The target is a DUF1330 domain-containing protein from Gordonia sp.

Target sequence: MELCCLIWATQGNAEGATEYEDEVLALLPDYGGEVVARAIGPGLDDMPHETQFLRLPDQQSLDAYLGDPRRLELNDQREELIERTIVYPVRVTGHR

Starting antibody Fv, with heavy (H:) and light (L:) chains each numbered sequentially: VH: EVQLVESGGGLVQPGGSLRLSCAASGFIFDDSAAHWVRQAPGKGLEWVAATDLEDGSTTYADSVKGRFTISADTSKNTAYLQMNSLRAEDTAVYYCARTWGASMPFFAYWGQGTLVTVSS VL: DIQMTQSPSSLSASVGDRVTITCRASQSIDFRLAWYQQKPGKAPKLLIYSAILENSGVPSRFSGSRSGTDFTLTISSLQPEDFATYYCQQSYSPITFGQGTKVEIK

Backbone model:
């Protein structure tokens, strides 16, 4: 399955939000997942700070990733740094 | 945009049969699943049946097993529910619903519903 | 089969209130839970899937959370358009729904 993730940082926390995302995205390979592409922008005019395209094998892998204790340990940081997240399934197609 | 349109509902006597259709249009993932979900008047939602559009496997609620058959014609983007041996408790609005993929059984798309009334 | 016990069955609240609705699964369902909003005469609309993931086009005031087999839908500041019935759904086969929670605005 392929997912699009849109992420808004809290005011003044763009760098911290990116560092938080670095940590949680690094866990994906343990569940057979990968970051297909990741775009980091300035977050202007209500645009998301990050747009991520993720790939995981199935819903079971997504469940396990969401429930990983290392993610749960970061919940307080997430609440401080992340204003909003939207996730929806996509089909990623390739052009360079 | 994705649209689902149910048809085939109506009034039928107990023991009778009806065939519901659900025509889909717009972009739908190739590995989606088609579902039927019903809602009796003034009651909650009850899942009825599913078919995986990729491998054709089917599942049913215990309340309809042996009486209802779900199928699909992917060339017409249409799912069907054949309902036999209908009972009064089958009276409901029948919704067609689609998932994003068979491994993501969350109903992202719904039709408007078609009413089935089973009454003497 | 997995039973979903939803509470409360109904509630009344004012615009601006924080509203919470809970579902409890009879056994572990991991994150395999969705929340739906249904307005009278309309089909349900997917709000939250995988217990905590917001669908696109859903207002940010809606959120989902999980603690073991207990799941919560929260509306942080109730709006007039949030008058509806809300259902949870677990996604193991056979799929089952909670009984619904009717939200009425005072």
């Amino acid at each position: 399955m392929e997912l699009c993730c849109l992420i808004w940082a809290t005011q003044g926390n763009a760098e911290g939000a990116t560092e938080y995302e670095d940590e949680v995205l690094a866990l994906l390979p343990d569940y057979g997942g990968e970051v297909v592409a990741r775009a980091i922008g300035p977050g202007l005019d209500d645009m998301p700070h990050e747009t991520q395209f993720l790939r995981l094998p199935d819903q079971q892998s997504l469940d396990a990733y969401l429930g990983d204790p290392r993610r749960l340990e970061l919940n307080d940081q997430r609440e401080e740094l992340i204003e909003r997240t939207i996730v929806y399934p996509v089909r990623v197609t390739g052009h360079r | 945009e994705v649209q689902l349109v149910e048809s085939g509902g109506g009034l039928v006597q107990p023991g009778g049969s009806l065939r519901l259709s659900c025509a889909a249009s717009g972009f739908i993932f190739d590995d989606s699943a088609a579902h039927w979900v019903r809602q009796a008047p003034g009651k909650g939602l009850e899942w009825v049946a599913a078919t995986d559009l990729e491998d054709g496997s089917t599942t049913y609620a215990d309340s309809v097993k042996g009486r209802f058959t779900i199928s699909a014609d992917t060339s017409k983007n249409t799912a069907y529910l054949q309902m036999n041996s209908l009972r009064a408790e089958d009276t409901a609005v029948y919704y067609c619903a689609r998932t994003w993929g068979a491994s993501m059984p969350f109903f992202a798309y719904w039709g408007q519903g078609t009413l089935v009334t089973v009454s003497s | 089969d997995i039973q979903m016990t939803q509470s409360p069955s109904s509630l009344s609240a004012s615009v601006g209130d924080r509203v919470t609705i809970t579902c409890r699964a009879s056994q572990s369902i991991d994150f395999r839970l969705a929340w739906y909003q249904q307005k009278p005469g309309k089909a349900p609309k997917l709000l939250i899937y995988s217990a905590i993931l917001e669908n696109s086009g859903v207002p940010s005031r809606f959120s989902g959370s999980r603690s073991g087999t207990d799941f919560t839908l929260t509306i942080s500041s109730l709006q007039p358009e949030d008058f509806a019935t809300y259902y949870c759904q677990q996604s193991y086969s056979p799929i089952t729904f909670g009984q619904g929670t009717k939200v009425e605005i005072k």

All structures, and every gain, loss or lack of change described here, were computed rather than measured.

The framework mutation L:Y49W was predicted to be highly advantageous. The tyrosine had packed on target V87 and hydrogen-bonded to the backbone of V87 and Y88. Tryptophan gave up the Y88 bond but kept both interactions with V87 and also reached target L3, L62 and P89. Its larger ring probably covered this hydrophobic patch more fully. The variant became the baseline.

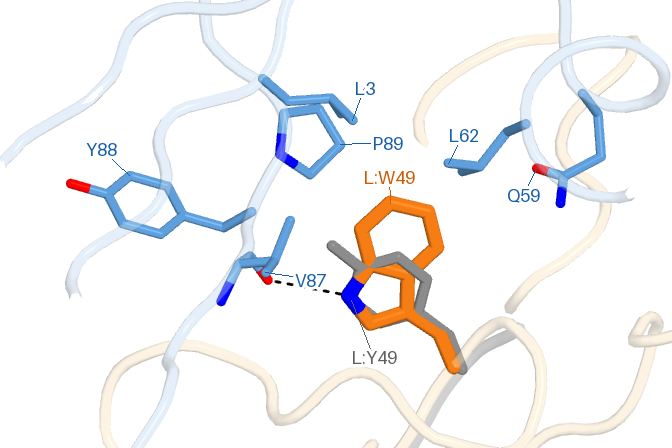
L:Y49W near target L3, L62, V87, Y88 and P89, with the old side chain gray, the new one orange and the target's residues blue. In every panel, a dashed line is a polar contact in that particular model; only those that persist from model to model count as bonds in the text.

L:R32K was predicted to be tolerated, with no real change from the baseline. Lysine traded arginine's packing on target Q59 for a hydrogen bond to Q60 and kept the salt bridge with D63. Either positive side chain seemed to suit this acidic spot, and arginine stayed.

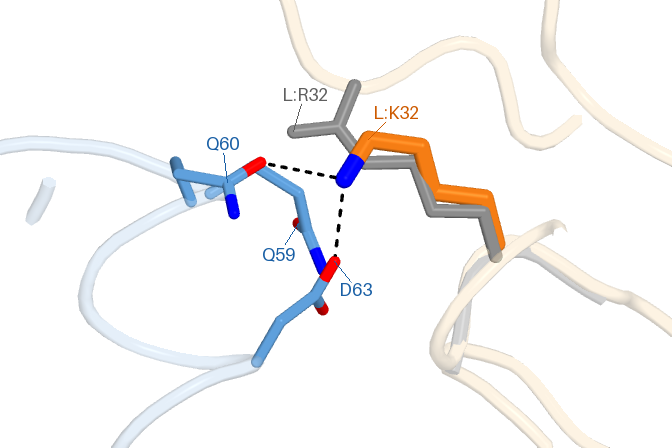
L:R32K beside target Q59, Q60 and D63.

Together, H:S103P + L:F31H were predicted to be damaging. H:103 only grazed target Q59 as either residue. L:F31 had lain against target D63, L66 and G67, whereas the smaller, more polar histidine held only L66. Packing of H:F106 on Q59 and L:W49 on P89 also disappeared. Poorer coverage of the target helix may have contributed, though the proline could share the blame.

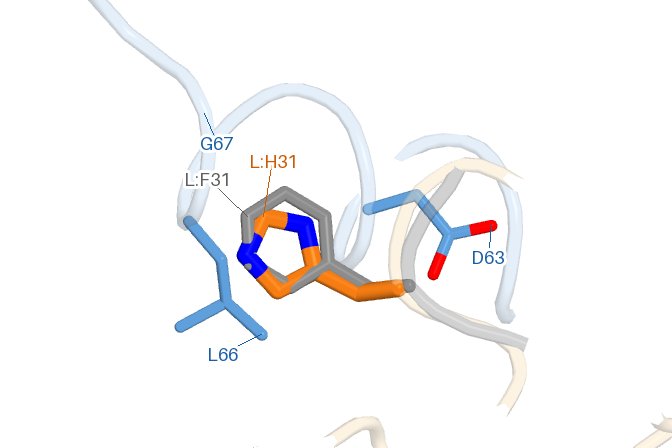
L:F31H with target D63, L66 and G67.

H:I28V was predicted to be tolerated, leaving the design about level. Both side chains merely brushed target R91, so removing a methyl group probably had little to disturb. The baseline was kept.

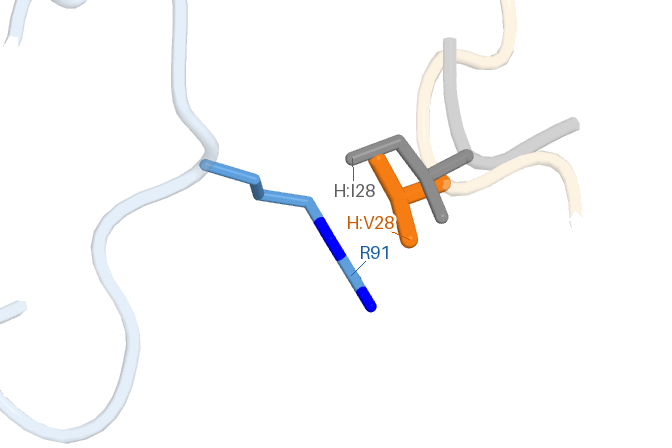
H:I28V next to target R91.

The pair L:F31Y + L:S50T was predicted to be severely damaging. In the baseline, L:F31 packed on the target helix and L:S50 hydrogen-bonded to target Q59. The variant could not be placed reliably on the target, so its contacts were unknown. The added hydroxyl or methyl group may have crowded a close fit.

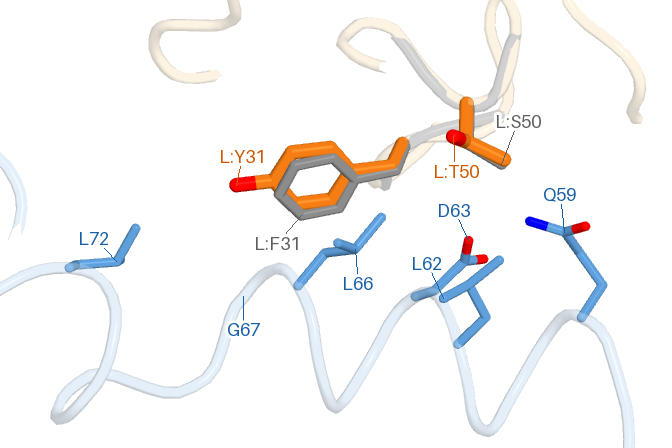
L:F31Y + L:S50T laid onto the baseline pose, near target Q59, L62, D63, L66 and G67.

L:L53W + L:E54D was predicted to be damaging. Tryptophan added target L3 and L62 to leucine's contacts with L66 and V87, but L:W49 lost L62, suggesting that the two rings competed for space. The shorter aspartate kept the backbone hydrogen bond with V87 but lost the salt bridge to target R84. L:F31 also came off D63, and H:F106 off Q59.

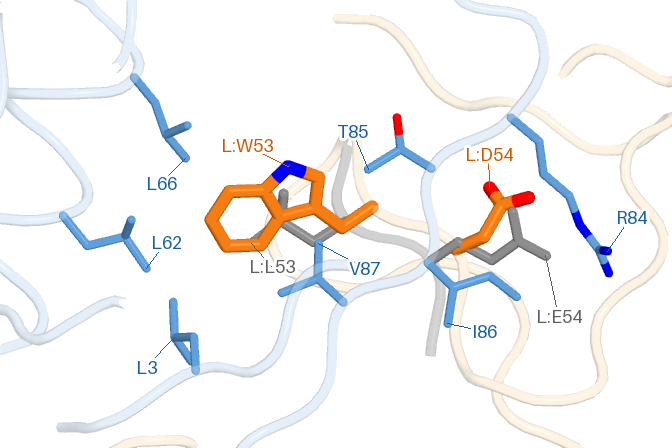
L:L53W + L:E54D among target L3, L62, L66, R84 and V87.

For L:F31L + L:L53F, the predicted effect was strongly damaging. Leucine at L:31 kept target D63 and L66 but not G67, where a flat ring may lie more easily against the exposed backbone. Phenylalanine at L:53 gained target L62, while L:I52 lost L66. Keeping both positions hydrophobic was not enough, which suggested that shape mattered too.

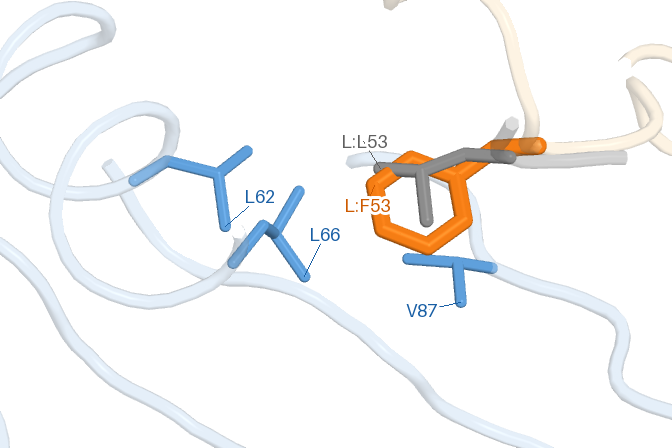
L:L53F facing target L62, L66 and V87.

L:S50I + L:S56Y was predicted to be very damaging. Isoleucine replaced serine's hydrogen bond to target Q59 with packing on Q59 and L62, and L:L53 lost its contact with L66. L:56 packed on target Y88 before and after. Extra bulk at L:50 may have pushed the loop off the helix, although the tyrosine's part was not separated.

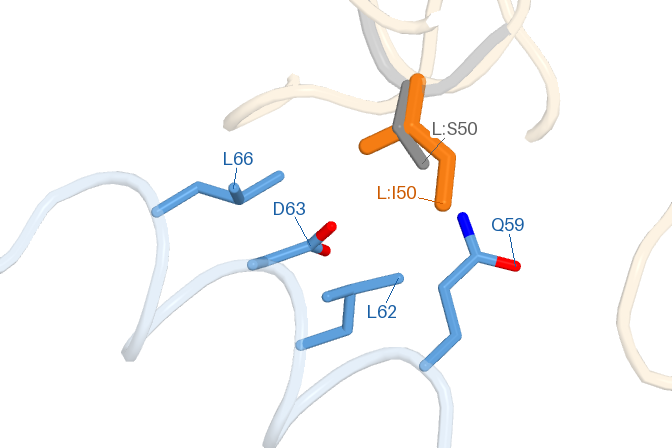
L:S50I against target Q59, L62, D63 and L66.

On its own, L:L53E was predicted to be severely damaging. Leucine had sat against target L66 and V87, and with glutamate no dependable binding arrangement emerged. Burying a charge between these nonpolar side chains would probably be costly.

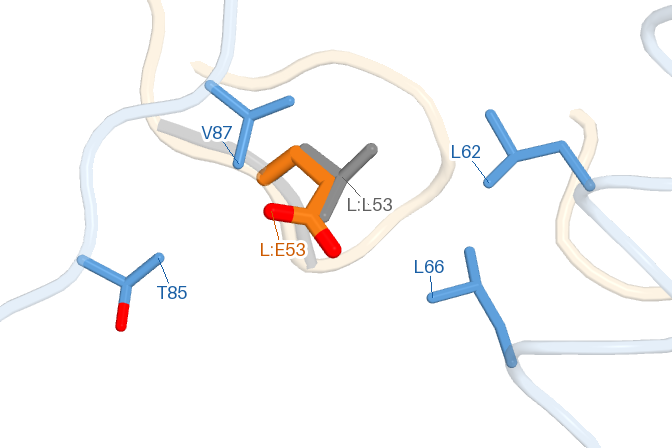
L:L53E laid onto the baseline pose, near target L62, L66, T85 and V87.

L:L53S was predicted to be highly damaging as well, and the model of the complex was again uncertain. Serine is uncharged, so the loss of leucine's hydrophobic packing on target L66 and V87 seemed sufficient to explain the decline.

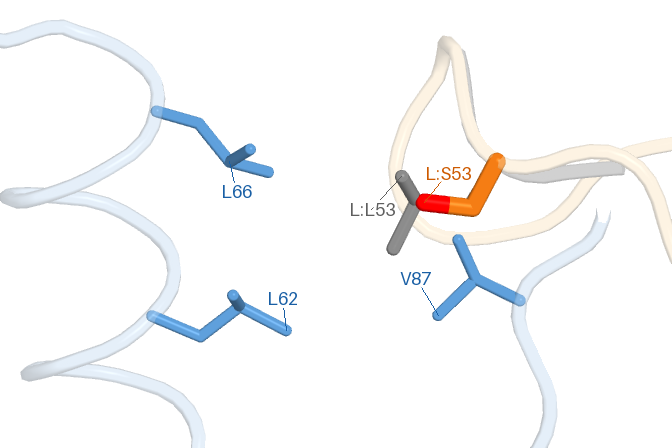
L:L53S with target L62, L66 and V87.

The combination H:I28F + L:F31P was predicted to be strongly damaging. H:F28 gained a backbone hydrogen bond to target R91, but proline at L:31 touched only D63, giving up L66 and G67. L:R32 shifted its packing from Q59 to D63, L:I52 lost L66, and L:W49 lost P89. Removing the ring and constraining the loop may have loosened the light chain's hold.

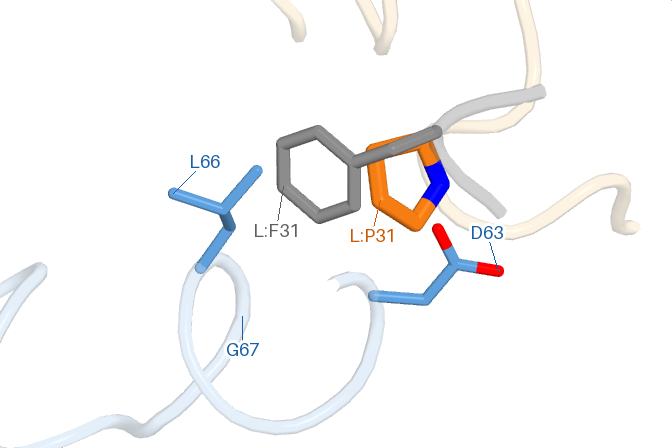
L:F31P beside target D63, L66 and G67.

L:I52M + L:N55Q was predicted to be damaging. Isoleucine had packed on target L66, which the more flexible methionine hardly reached. L:55 stayed in only glancing contact with target I86, V87 and Y88. Weaker packing on L66 was the more visible explanation, but neither mutation was tried alone.

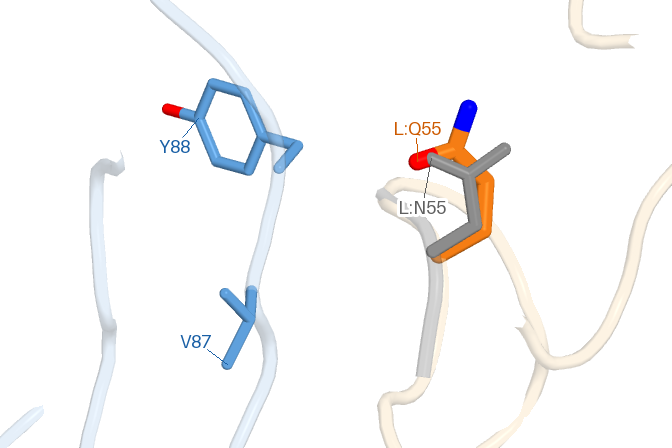
L:N55Q near target V87 and Y88.

With L:E54Q + L:N55T, the change was predicted to be tolerated and essentially neutral, so the baseline stood. Glutamine lost the salt bridge to target R84 but retained the backbone hydrogen bond with V87, and threonine skimmed the same strand as asparagine had. H:F27 and H:F29 gained packing on target R91. The salt bridge thus appeared dispensable, unless the other changes offset its loss.

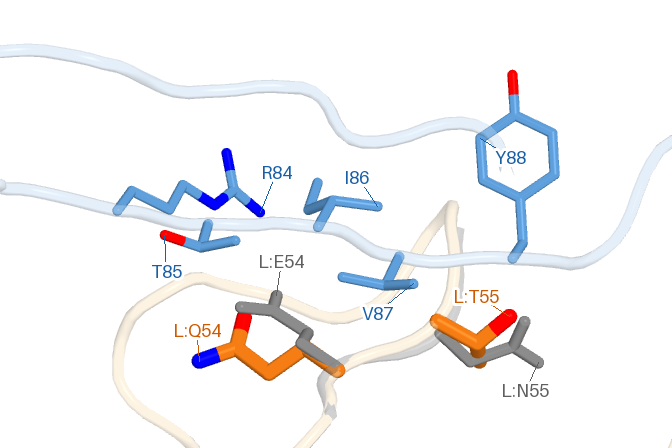
L:E54Q + L:N55T along target R84 through Y88.

L:D30S + L:N55L was predicted to be advantageous. L:D30 had placed a negative charge close to target D63, and serine kept the contact without that repulsion. Leucine at L:55 lightly touched target R84 as well as I86, V87 and Y88, while L:S56 moved from Y88 to I86. Charge relief was a plausible cause, though the adjustment along the strand may also have helped. Both mutations entered the baseline.

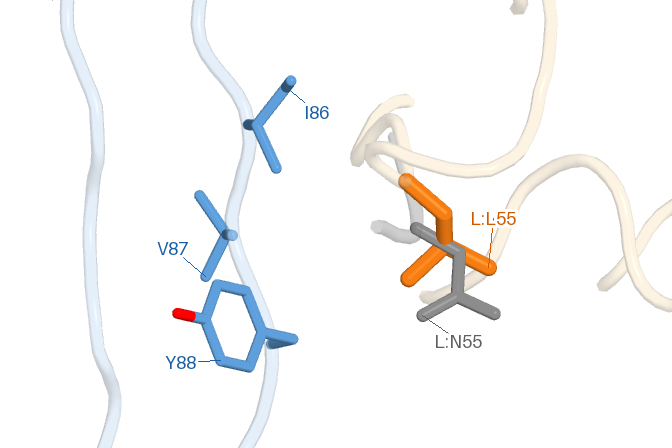
L:N55L alongside target I86, V87 and Y88.

Against this baseline, H:D30I + L:F31P was predicted to be severely damaging. H:D30 had made no consistent contact, whereas L:F31 had covered target D63, L66 and G67. The variant had no reliable placement. Its outcome fitted the earlier result with proline at L:31, without isolating that mutation.

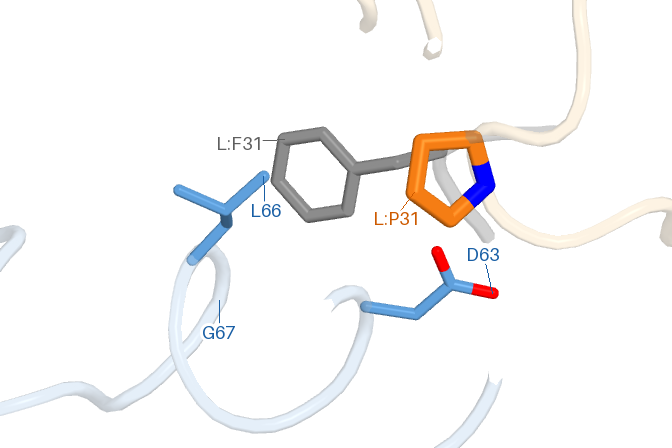
L:F31P in relation to target D63, L66 and G67.

The single mutation L:L53A was predicted to be very damaging and left the binding arrangement unresolved. Alanine is nonpolar but was probably too short to fill the space leucine occupied against target L66 and V87.

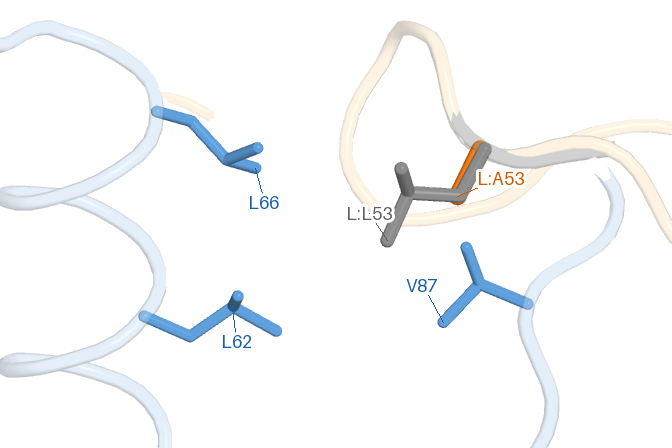
L:L53A laid onto the baseline pose, near target L62, L66 and V87.

H:G101F + H:M104L was predicted to be advantageous. Glycine had made no lasting contact, while phenylalanine packed on target P89 and V90. Leucine kept methionine's contact with target M1 and added Q59 and P89. H:D30 and H:D31 formed salt bridges with target R91, and H:F29 moved from P89 to R91. Target Q59 lost its packing with H:F106 and its hydrogen bond with L:S50. Fuller hydrophobic coverage and the new charge pairing probably outweighed these losses, and both mutations were kept.

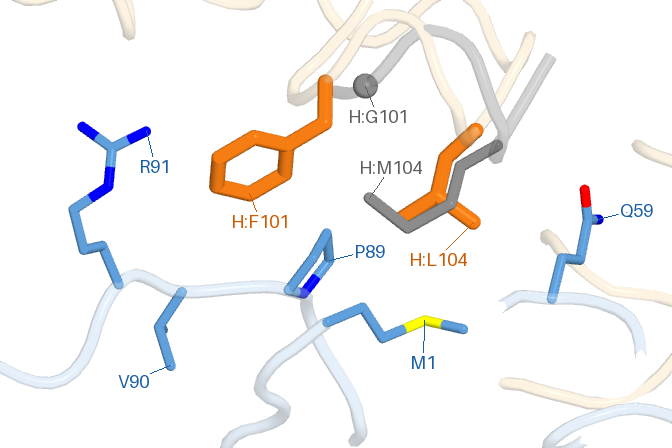
H:G101F + H:M104L near target M1, Q59, P89, V90 and R91.

That variant was the best overall, carrying L:Y49W + L:D30S + L:N55L + H:G101F + H:M104L. It was predicted to be highly advantageous relative to the start, with a confidently modelled interface.

Final sequence: VH: EVQLVESGGGLVQPGGSLRLSCAASGFIFDDSAAHWVRQAPGKGLEWVAATDLEDGSTTYADSVKGRFTISADTSKNTAYLQMNSLRAEDTAVYYCARTWFASLPFFAYWGQGTLVTVSS VL: DIQMTQSPSSLSASVGDRVTITCRASQSISFRLAWYQQKPGKAPKLLIWSAILELSGVPSRFSGSRSGTDFTLTISSLQPEDFATYYCQQSYSPITFGQGTKVEIK

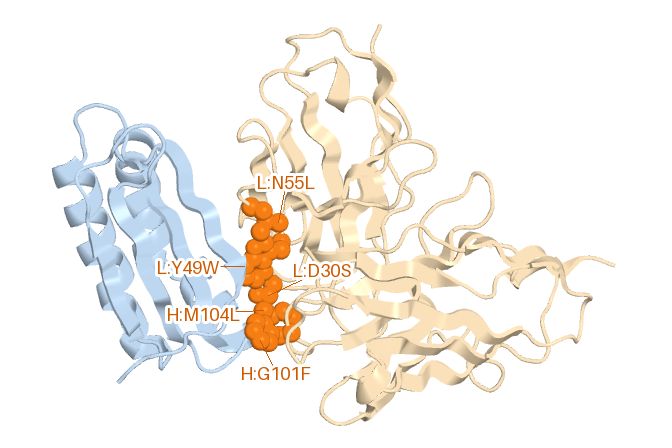
The whole final complex, with the target pale blue, the binder pale orange and the side chains that differ from the start as orange spheres.

For this target, the predictions favor close hydrophobic packing where its helix meets its strands. The clearest evidence, from single mutations, supports tryptophan at L:49 over target L3, L62, V87 and P89, and leucine at L:53 against L66 and V87. Small or charged residues at L:53 are best avoided, and aromatic ones also fared poorly in pairs. Paired mutations further support keeping phenylalanine at L:31, a small serine at L:50 and isoleucine at L:52, since every variant that replaced one of them declined.

Around this core, the predictions favor arginine or lysine at L:32 and a neutral residue at L:30, both facing target D63. The backbone hydrogen bond from L:54 to V87 persisted through substitution, while its salt bridge to R84 seemed less important. Leucine at L:55 was favored alongside serine at L:30, though its own contribution is unknown. On the heavy chain, the favored arrangement places hydrophobic H:W100, H:F101 and H:L104 around target M1, P89 and V90, with H:F29 and the acidic H:D30 and H:D31 meeting R91.